Scientist: Which surface of the target does this binder cover? The target is the Immunity protein 45 domain-containing protein from Hyphomicrobiales, and the binder is a nanobody. I number both sequentially along the chains shown.

Target: MSLIRLADWPDSMIYTGMRLRFPAILPYEDWVEFMLVVIPDQENALLVATGYKAGRIPQVLPPDAGPTGAVSCKWLMENWTKWVFPSTPPEQVWVVPAADPPSAAQ

Starting binder: EVQLVESGGGQVETGGSLRLSCQASGSFANANAMAWFRQRPGKEREFVATIQTSDGSTTYGSSVKGRFTISRDNAKSTVYLQMNSLKPEDTAVYYCYAVKGAFHSWGQGTQVTVSS

Backbone model:
């Protein structure tokens, strides 16, 4: 299944449970995924979904990024290097949709 | 559960036209956006065009702007891609794509072959 770049994402919004996959540098691995989550007080945040830093919340997003549970793709493109990850331009970010329901492990 | 069904692919000579269709069903019948992507031989899948359900706005890839038109028939939950002035470089498998909230679906793809 092919992924789509953030710059080419067809919808205007990214929703909770979706992940942003991009090339990273230390202290992260060569690639990392940040997941959009909602934290207490109804704020949007990015949670590290992969690697040794998984489970940490490096960024709480401002209200102008979008309503609770959704973040504007335009806002992300315009504010990526300031708010999310300065080492990686937003043109290198891929969108990972929410996972299908899991099945039993094989 | 929900499928996107493409049709309208085929072979056409350079300079010709084709119209692709993609019918959405189930939860994707009212998708937030529908789009076309294509995969040319030996290349990764690339953006072609998108249309937003809310306001009908469209965006096109630079290689197809001015030649391709995306449109939607709300009553049929169907998106179209009108491809005019076709070139051999447009030879690809064309995929319909739909997004609804955090979820998405790909169509099976339809082959378009443009002969010189």
């Amino acid at each position: 299944m092919s992924l789509i770049r953030l710059a080419d994402w067809p919808d205007s919004m990214i929703y909770t449970g979706m992940r942003l996959r991009f090339p990273a540098i230390l202290p992260y691995e060569d690639w990392v995924e940040f997941m959009l989550v909602v934290i207490p007080d109804q704020e949007n945040a990015l949670l590290v979904a992969t690697g040794y830093k998984a489970g940490r919340i490096p960024q709480v997003l401002p209200p102008d990024a979008g309503p609770t549970g959704a973040v504007s793709c335009k806002w992300l493109m315009e504010n990526w290097t300031k708010w999310v990850f300065p080492s990686t331009p937003p043109e290198q970010v891929w969108v990972v949709p929410a996972a299908d329901p899991p099945s039993a492990a094989q | 559960e929900v499928q996107l069904v493409e049709s309208g692919g085929g072979q056409v000579e350079t300079g010709g036209s084709l119209r692709l269709s993609c019918q959405a069903s189930g939860s994707f019948a009212n998708a937030n956006a529908m789009a076309w992507f294509r995969q040319r031989p030996g290349k990764e899948r690339e953006f072609v065009a998108t249309i937003q359900t809310s306001d009908g706005s469209t965006t096109y890839g630079s290689s197809v702007k001015g030649r391709f038109t995306i449109s939607r028939d709300n009553a049929k939950s169907t998106v179209y891609l009108q491809m005019n002035s076709l070139k051999p470089e447009d030879t690809a498998v064309y995929y319909c794509y739909a997004v609804k909230g955090a979820f998405h679906s790909w169509g099976q793809g339809t082959q378009v072959t443009v002969s010189s």

Colleague: It covers a surface made mostly of loops. One stretch runs from Met1 through Arg5 to Asp8, Trp9, Pro10 and Asp11; beside it lie Tyr15 and Met18, and a second loop spans Pro97 to Pro101. Much of this is greasy or aromatic, with charges at Arg5, Asp8, Asp11 and Asp100. On the binder, Ala33, Ala35, Thr50, Gln52, Tyr97 and Val99 gather around Pro10, while Ala102, Phe103 and His104 face the second loop. Framework residues help too: Glu44 forms a salt bridge with Arg5, and Trp106 sits against Met1, Ser2 and Ile4. Structures and outcomes alike are computed, not measured: each effect comes from comparing the interface scores a structure prediction model gives the designs.

Scientist: The starting design is the reference, then. The first candidate carries Y97R, in CDR3. What does that edit do?

Colleague: Tyr97 rests against the target's Ile4, Trp9 and Pro10. With arginine there, predicted affinity falls by a large margin, and the reference stays. The model can't settle on a trustworthy placement, so there are no new contacts to read. A likely reason is that a charged, non-aromatic chain suits this greasy patch poorly.

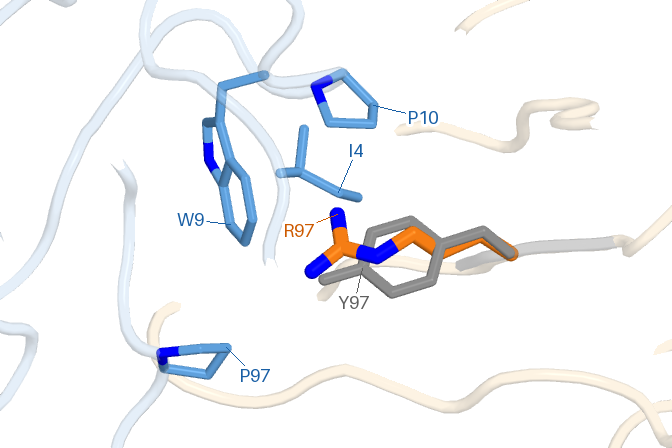
Close-up of Y97R laid onto the earlier design's pose, with the old side chain gray, the new one orange, and target residues Ile4, Trp9, Pro10 and Pro97 blue. In every panel, a dashed line is a polar contact in that particular model; only those that persist from model to model count as bonds in the text.

Scientist: Next is F103P, further along CDR3. What is at stake there?

Colleague: Phe103 lies against the target's Ala98. The edit is computed to be strongly unfavorable, so the reference is unchanged. Again the binder has no reliable predicted position. Proline lacks the aromatic ring and stiffens the backbone; either could contribute.

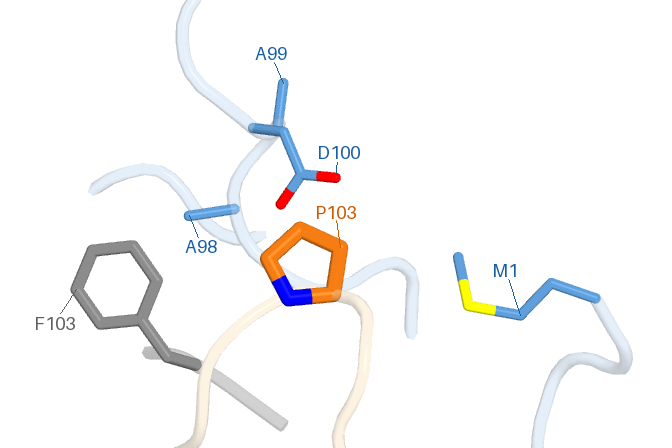
Close-up of F103P laid onto the earlier design's pose, with target residues Met1, Ala98, Ala99 and Asp100.

Scientist: This candidate pairs A35P in CDR1 with V99Y in CDR3. Both sit near Pro10, don't they?

Colleague: Yes. Ala35 touches Pro10, and Val99 nestles against Trp9, Pro10 and Asp11. Together the edits lower predicted affinity, though less drastically than the previous two candidates, and neither is kept. The modelled interface is too uncertain to give new contacts. Both replacements are bulkier, which may crowd the area around Pro10, but the pair can't tell us which edit does the harm.

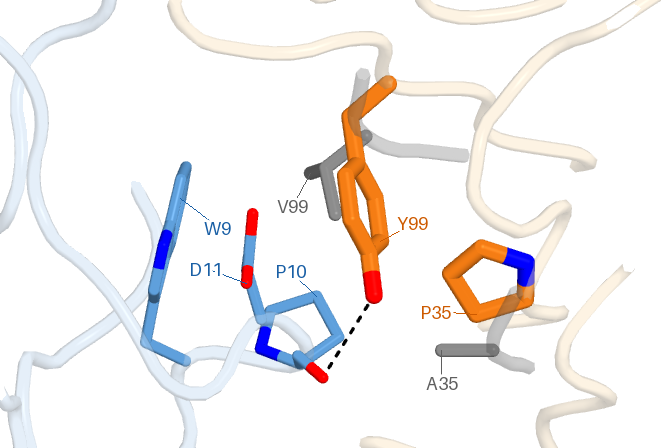
Close-up of V99Y and A35P, with target residues Trp9, Pro10 and Asp11.

Scientist: Another CDR3 pair: G101K and F103Y. What do the old residues contribute?

Colleague: Gly101 only grazes Tyr15 and Met18, while Phe103 lies against Ala98. This time predicted affinity rises, and both edits carry forward into a new reference. Lys101 now lies along Tyr15, and Tyr103 reaches Pro101 as well as Ala98. The added contact on both sides probably helps, but the two edits arrive together, so neither can claim the gain.

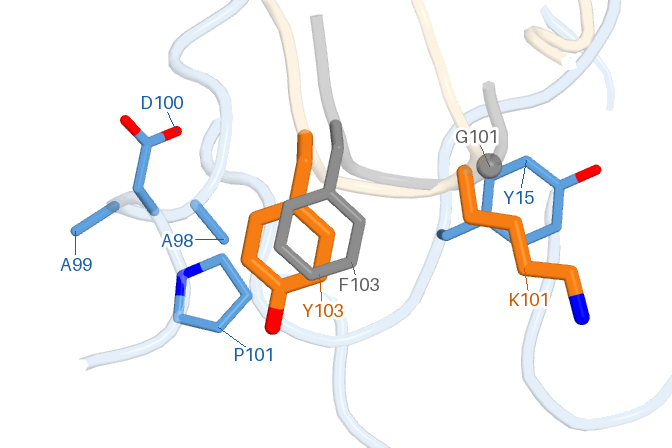
Close-up of F103Y and G101K, with target residues Tyr15, Ala98, Ala99, Asp100 and Pro101.

Scientist: On that new reference, what about A102P, between those two positions?

Colleague: Ala102 has two roles: its side chain meets Met18, and its backbone hydrogen-bonds with the backbone of Ala98. A102P is computed to be highly unfavorable, so the reference stands. No dependable pose emerges. Proline restricts the backbone, which plausibly disrupts that pairing.

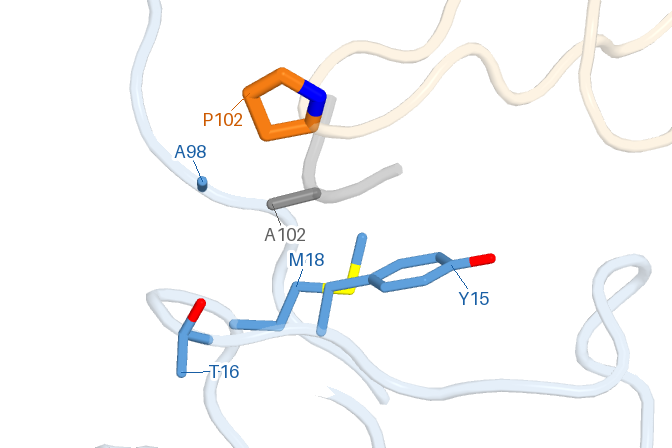
Close-up of A102P, with target residues Tyr15, Thr16, Met18 and Ala98.

Scientist: Moving to CDR2, the edit is Q52F. Does an aromatic ring suit that spot?

Colleague: Gln52 uses its side chain to hydrogen-bond to the backbone of Pro10. Replacing it with phenylalanine sends predicted affinity down sharply, and the edit is dropped. The model gives no placement worth interpreting. Phenylalanine's side chain can't make that hydrogen bond, which is the likeliest cost.

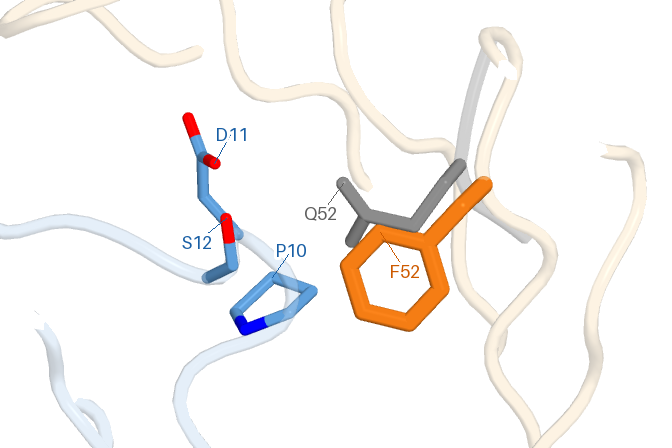
Close-up of Q52F, with target residues Pro10, Asp11 and Ser12.

Scientist: S54R is also in CDR2. Does Ser54 touch the target at all?

Colleague: Not consistently. Predicted affinity stays about level, and the reference is kept as it is. Arg54 finds no lasting partner either. With no contact before or after, a neutral result is unsurprising: the new charge seems to have nothing to work on.

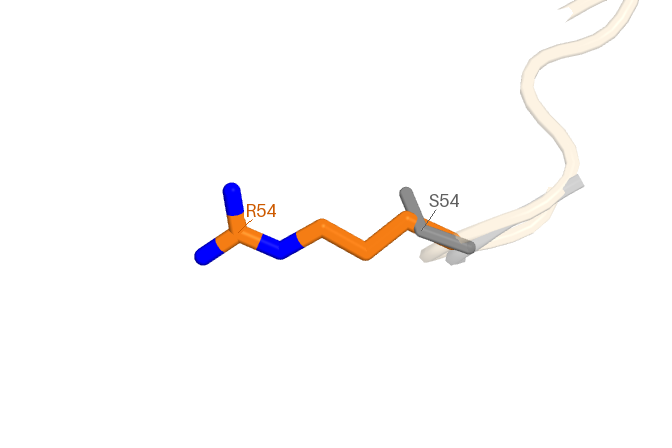
Close-up of S54R, with no target residue close enough to be drawn.

Scientist: Now A33S in CDR1 together with A102P in CDR3. What do those two alanines do in the current reference?

Colleague: Ala33 touches Pro10 and Asp11; Ala102 still has its Met18 contact and its backbone bond with Ala98. The pair is predicted to weaken binding greatly, and the reference remains. The interface can't be modelled with confidence. A102P alone is already this damaging, so it may account for the result, and the candidate says little about serine at 33.

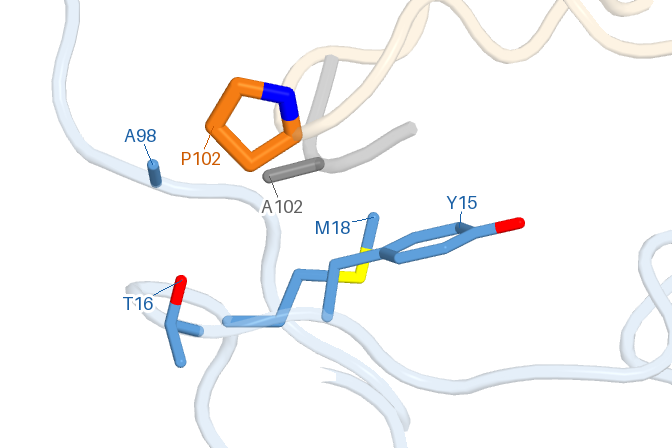
Close-up of A102P, with target residues Tyr15, Thr16, Met18 and Ala98.

Scientist: Then T50I, in CDR2. The two side chains are fairly similar in shape, so what changes?

Colleague: Mainly polarity. Thr50 touches Pro10 and its side chain hydrogen-bonds to that residue's backbone. T50I is computed to be severely unfavorable and goes no further. The prediction offers no firm pose. Isoleucine's side chain can't hydrogen-bond, so losing that polar link is the probable cause.

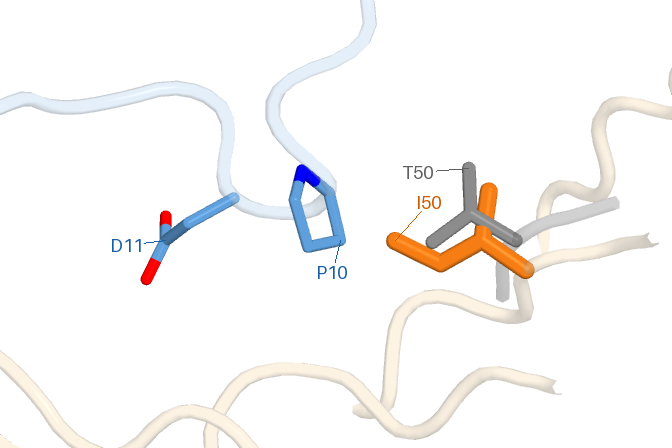
Close-up of T50I, with target residues Pro10 and Asp11.

Scientist: Back to CDR3 with Y103R. What would arginine replace?

Colleague: It replaces a tyrosine resting on Ala98 and Pro101. Predicted affinity falls, clearly but not disastrously, so Tyr103 stays. Arg103 makes no stable contact with the target, even with Asp100 nearby. Losing the aromatic surface probably costs more than the charge returns.

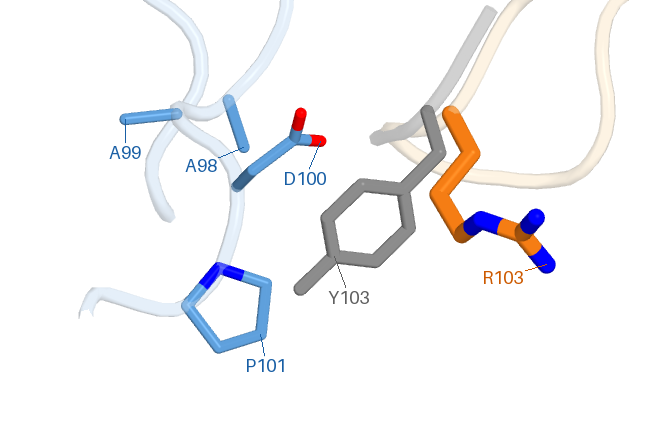
Close-up of Y103R, with target residues Ala98, Ala99, Asp100 and Pro101.

Scientist: And Y103L, which keeps that position greasy?

Colleague: The same contacts with Ala98 and Pro101 are at stake. Here predicted affinity drops steeply, further than with arginine, and the reference holds. The model has no trusted arrangement to show. Leucine also lacks the aromatic ring, which fits the pattern, but the contacts don't explain why it fares worse than arginine.

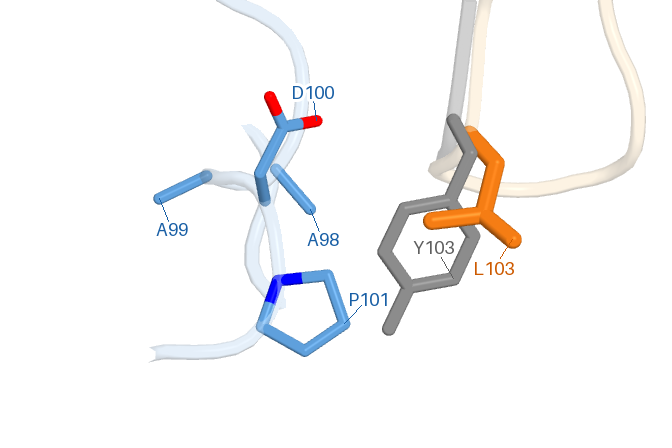
Close-up of Y103L, with target residues Ala98, Ala99, Asp100 and Pro101.

Scientist: What does A33S do as a single edit in CDR1?

Colleague: Ala33 touches Pro10 and Asp11. On its own, A33S is computed to be favorable, and it joins the reference. Ser33 hydrogen-bonds to Asp11 and stays packed against it, while Val99 loses its contact with Pro10. A small polar side chain beside an acidic residue is a sensible match, and the new bond seems to outweigh the lost contact.

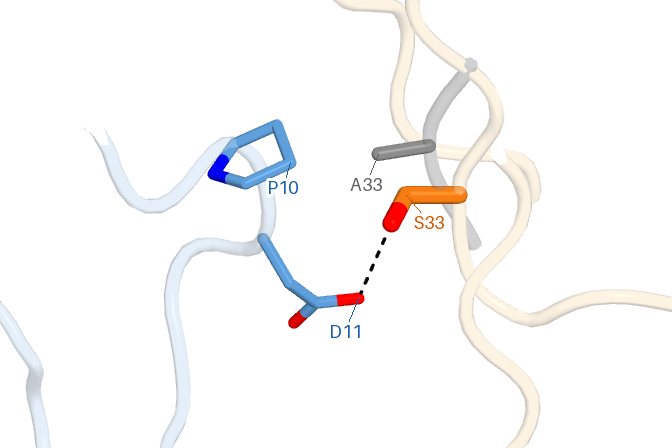
Close-up of A33S, with target residues Pro10 and Asp11.

Scientist: With Ser33 in place, consider V99I in CDR3. It adds just one carbon.

Colleague: In this reference Val99 touches Trp9 and Asp11. Even so small an edit lowers predicted affinity, and valine is retained. Ile99 touches Trp9, Asp11 and also Pro10, yet the salt bridge between the binder's Glu44 and the target's Arg5 disappears. That loss may explain the drop; the local contacts alone would not.

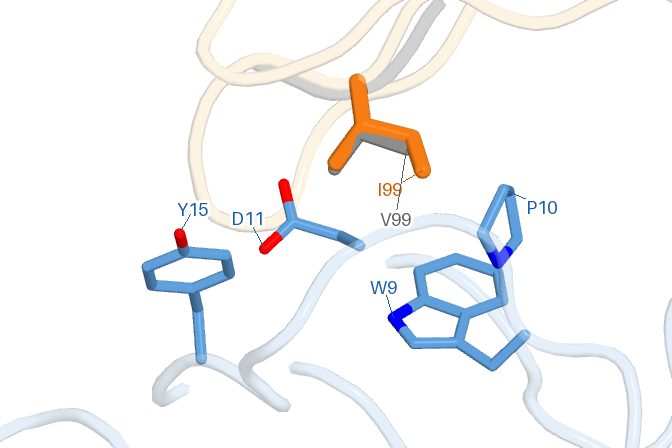
Close-up of V99I, with target residues Trp9, Pro10, Asp11 and Tyr15.

Scientist: This candidate combines S33K in CDR1 with Q52Y in CDR2. Could lysine pair with Asp11?

Colleague: On charge alone, it could. Ser33 already hydrogen-bonds to Asp11, and Gln52 to the backbone of Pro10. But the combination is predicted to be far weaker, and the reference keeps both residues. There is no credible pose in which to look for a lysine–aspartate pairing. Two larger side chains may not fit where these sat, though the separate effects remain unknown.

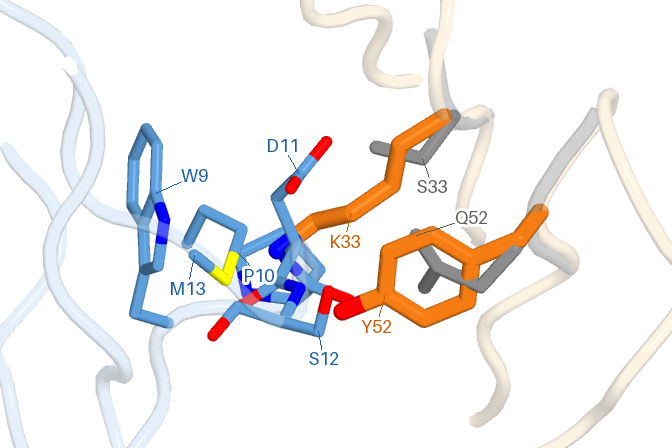
Close-up of S33K and Q52Y laid onto the earlier design's pose, with target residues Trp9, Pro10, Asp11, Ser12 and Met13.

Scientist: Y97R comes up again, now on the improved reference. Does the changed background matter?

Colleague: Tyr97 still covers Ile4, Trp9 and Pro10. The edit remains deeply unfavorable by prediction, and tyrosine stays. Once more, the model can't place the binder convincingly. The earlier inference holds: this patch appears to want an aromatic side chain rather than a charged one.

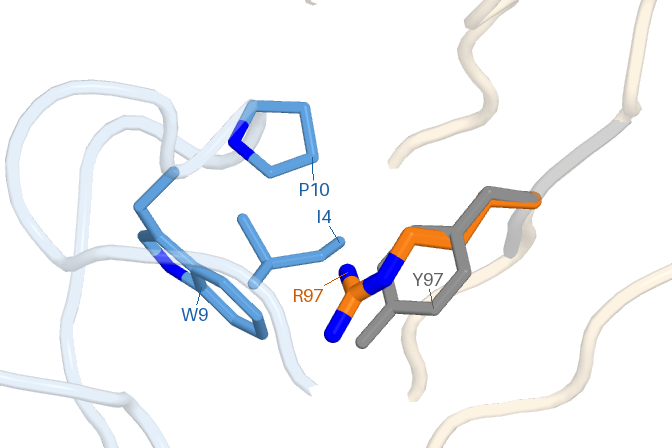
Close-up of Y97R laid onto the earlier design's pose, with target residues Ile4, Trp9 and Pro10.

Scientist: Y103Q puts a polar, uncharged side chain in CDR3. How does that compare?

Colleague: In this reference Tyr103 makes only light contact with Ala98, Ala99 and Pro101. Still, predicted affinity falls, and the edit isn't adopted. Gln103 has no steady contact, although Asn32 in CDR1 gains a hydrogen bond to Tyr15. That new bond evidently doesn't make up for the missing aromatic ring.

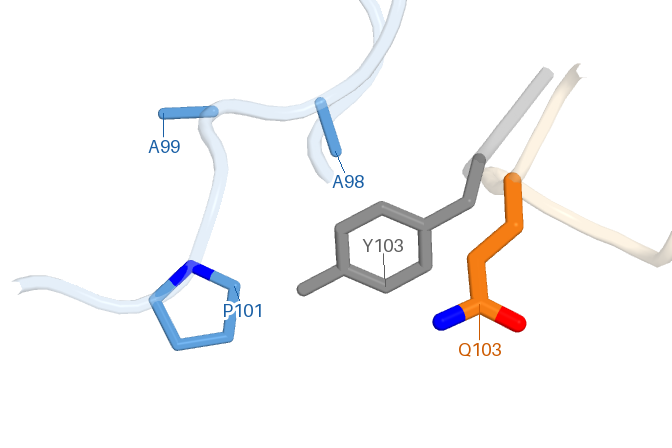
Close-up of Y103Q, with target residues Ala98, Ala99 and Pro101.

Scientist: Next door is H104G. That removes a whole side chain, so what does His104 hold?

Colleague: It lies against Pro97. Predicted affinity rises with glycine, and H104G enters the reference. Gly104 merely brushes Pro97, while Asn32 again gains its hydrogen bond to Tyr15. That bond may help, but it also appears with Y103Q, which is unfavorable, so the contacts don't fully explain the gain.

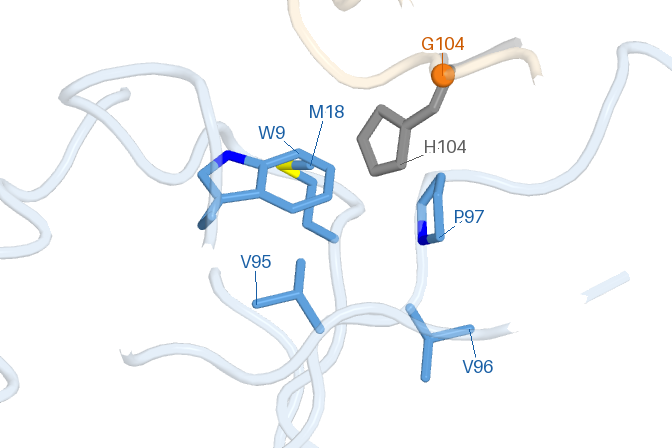
Close-up of H104G, with target residues Trp9, Met18, Val95, Val96 and Pro97.

Scientist: On that reference, what about Q52L in CDR2 with Y103Q in CDR3?

Colleague: Gln52 holds the backbone of Pro10, and Tyr103 sits on Ala98 and Pro101. The pair is computed to be unfavorable, so neither edit is taken up. Leu52 only skims Pro10 and Asp11, and Gln103 makes faint contact along Pro97 to Pro101. Loss of the hydrogen bond and of the aromatic ring could both matter, in proportions the pair can't reveal.

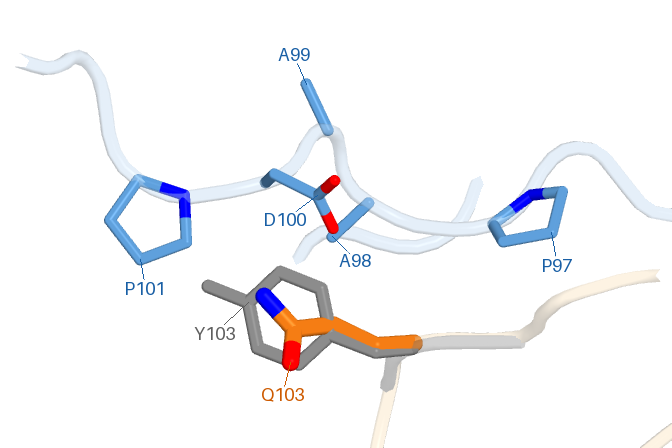
Close-up of Y103Q, with target residues Pro97, Ala98, Ala99, Asp100 and Pro101.

Scientist: So where does the reference end up?

Colleague: The best design carries A33S, G101K, F103Y and H104G. Its predicted affinity is far above the starting design's, and its modelled interface is confident.

Final binder: EVQLVESGGGQVETGGSLRLSCQASGSFANANSMAWFRQRPGKEREFVATIQTSDGSTTYGSSVKGRFTISRDNAKSTVYLQMNSLKPEDTAVYYCYAVKKAYGSWGQGTQVTVSS

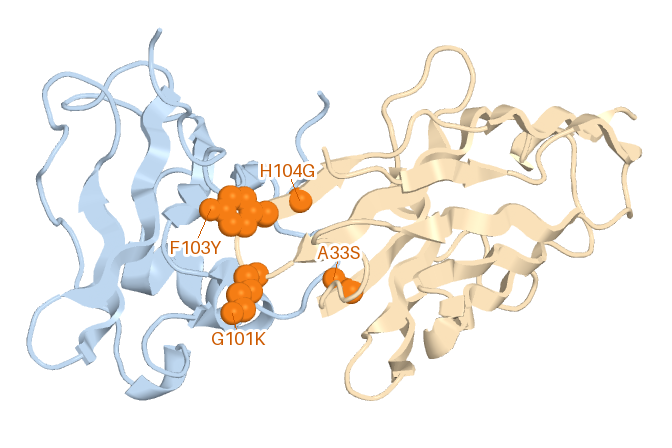
The whole final complex, with the target pale blue, the binder pale orange, and the side chains that differ from the start shown as orange spheres.

Scientist: What does this target want from a binder?

Colleague: The predictions favor a polar and aromatic grip around Pro10. Position 97 needs an aromatic such as tyrosine over Ile4, Trp9 and Pro10; arginine fails there twice. Positions 50 and 52 need side chains that hydrogen-bond to Pro10's backbone, as threonine and glutamine do. Position 33 favors small, polar serine beside Asp11; lysine is tried only alongside Q52Y, so its own effect is open. At 99, valine is preferred to isoleucine, and tyrosine also does poorly, though only alongside A35P.

Scientist: And the loop from Pro97 to Pro101?

Colleague: Position 102 favors alanine, with its backbone free to pair with Ala98; avoid proline. Position 103 favors an aromatic: arginine, leucine and glutamine all lose to tyrosine, and proline loses to phenylalanine. Tyrosine's edge over phenylalanine is less certain, because it arrives with G101K, and lysine's own share at 101 is equally unresolved. Glycine is favored over histidine at 104, for reasons the contacts leave partly open. Position 54 offers little leverage, since neither serine nor arginine finds a partner there. Whether any of these designs really binds is still unknown.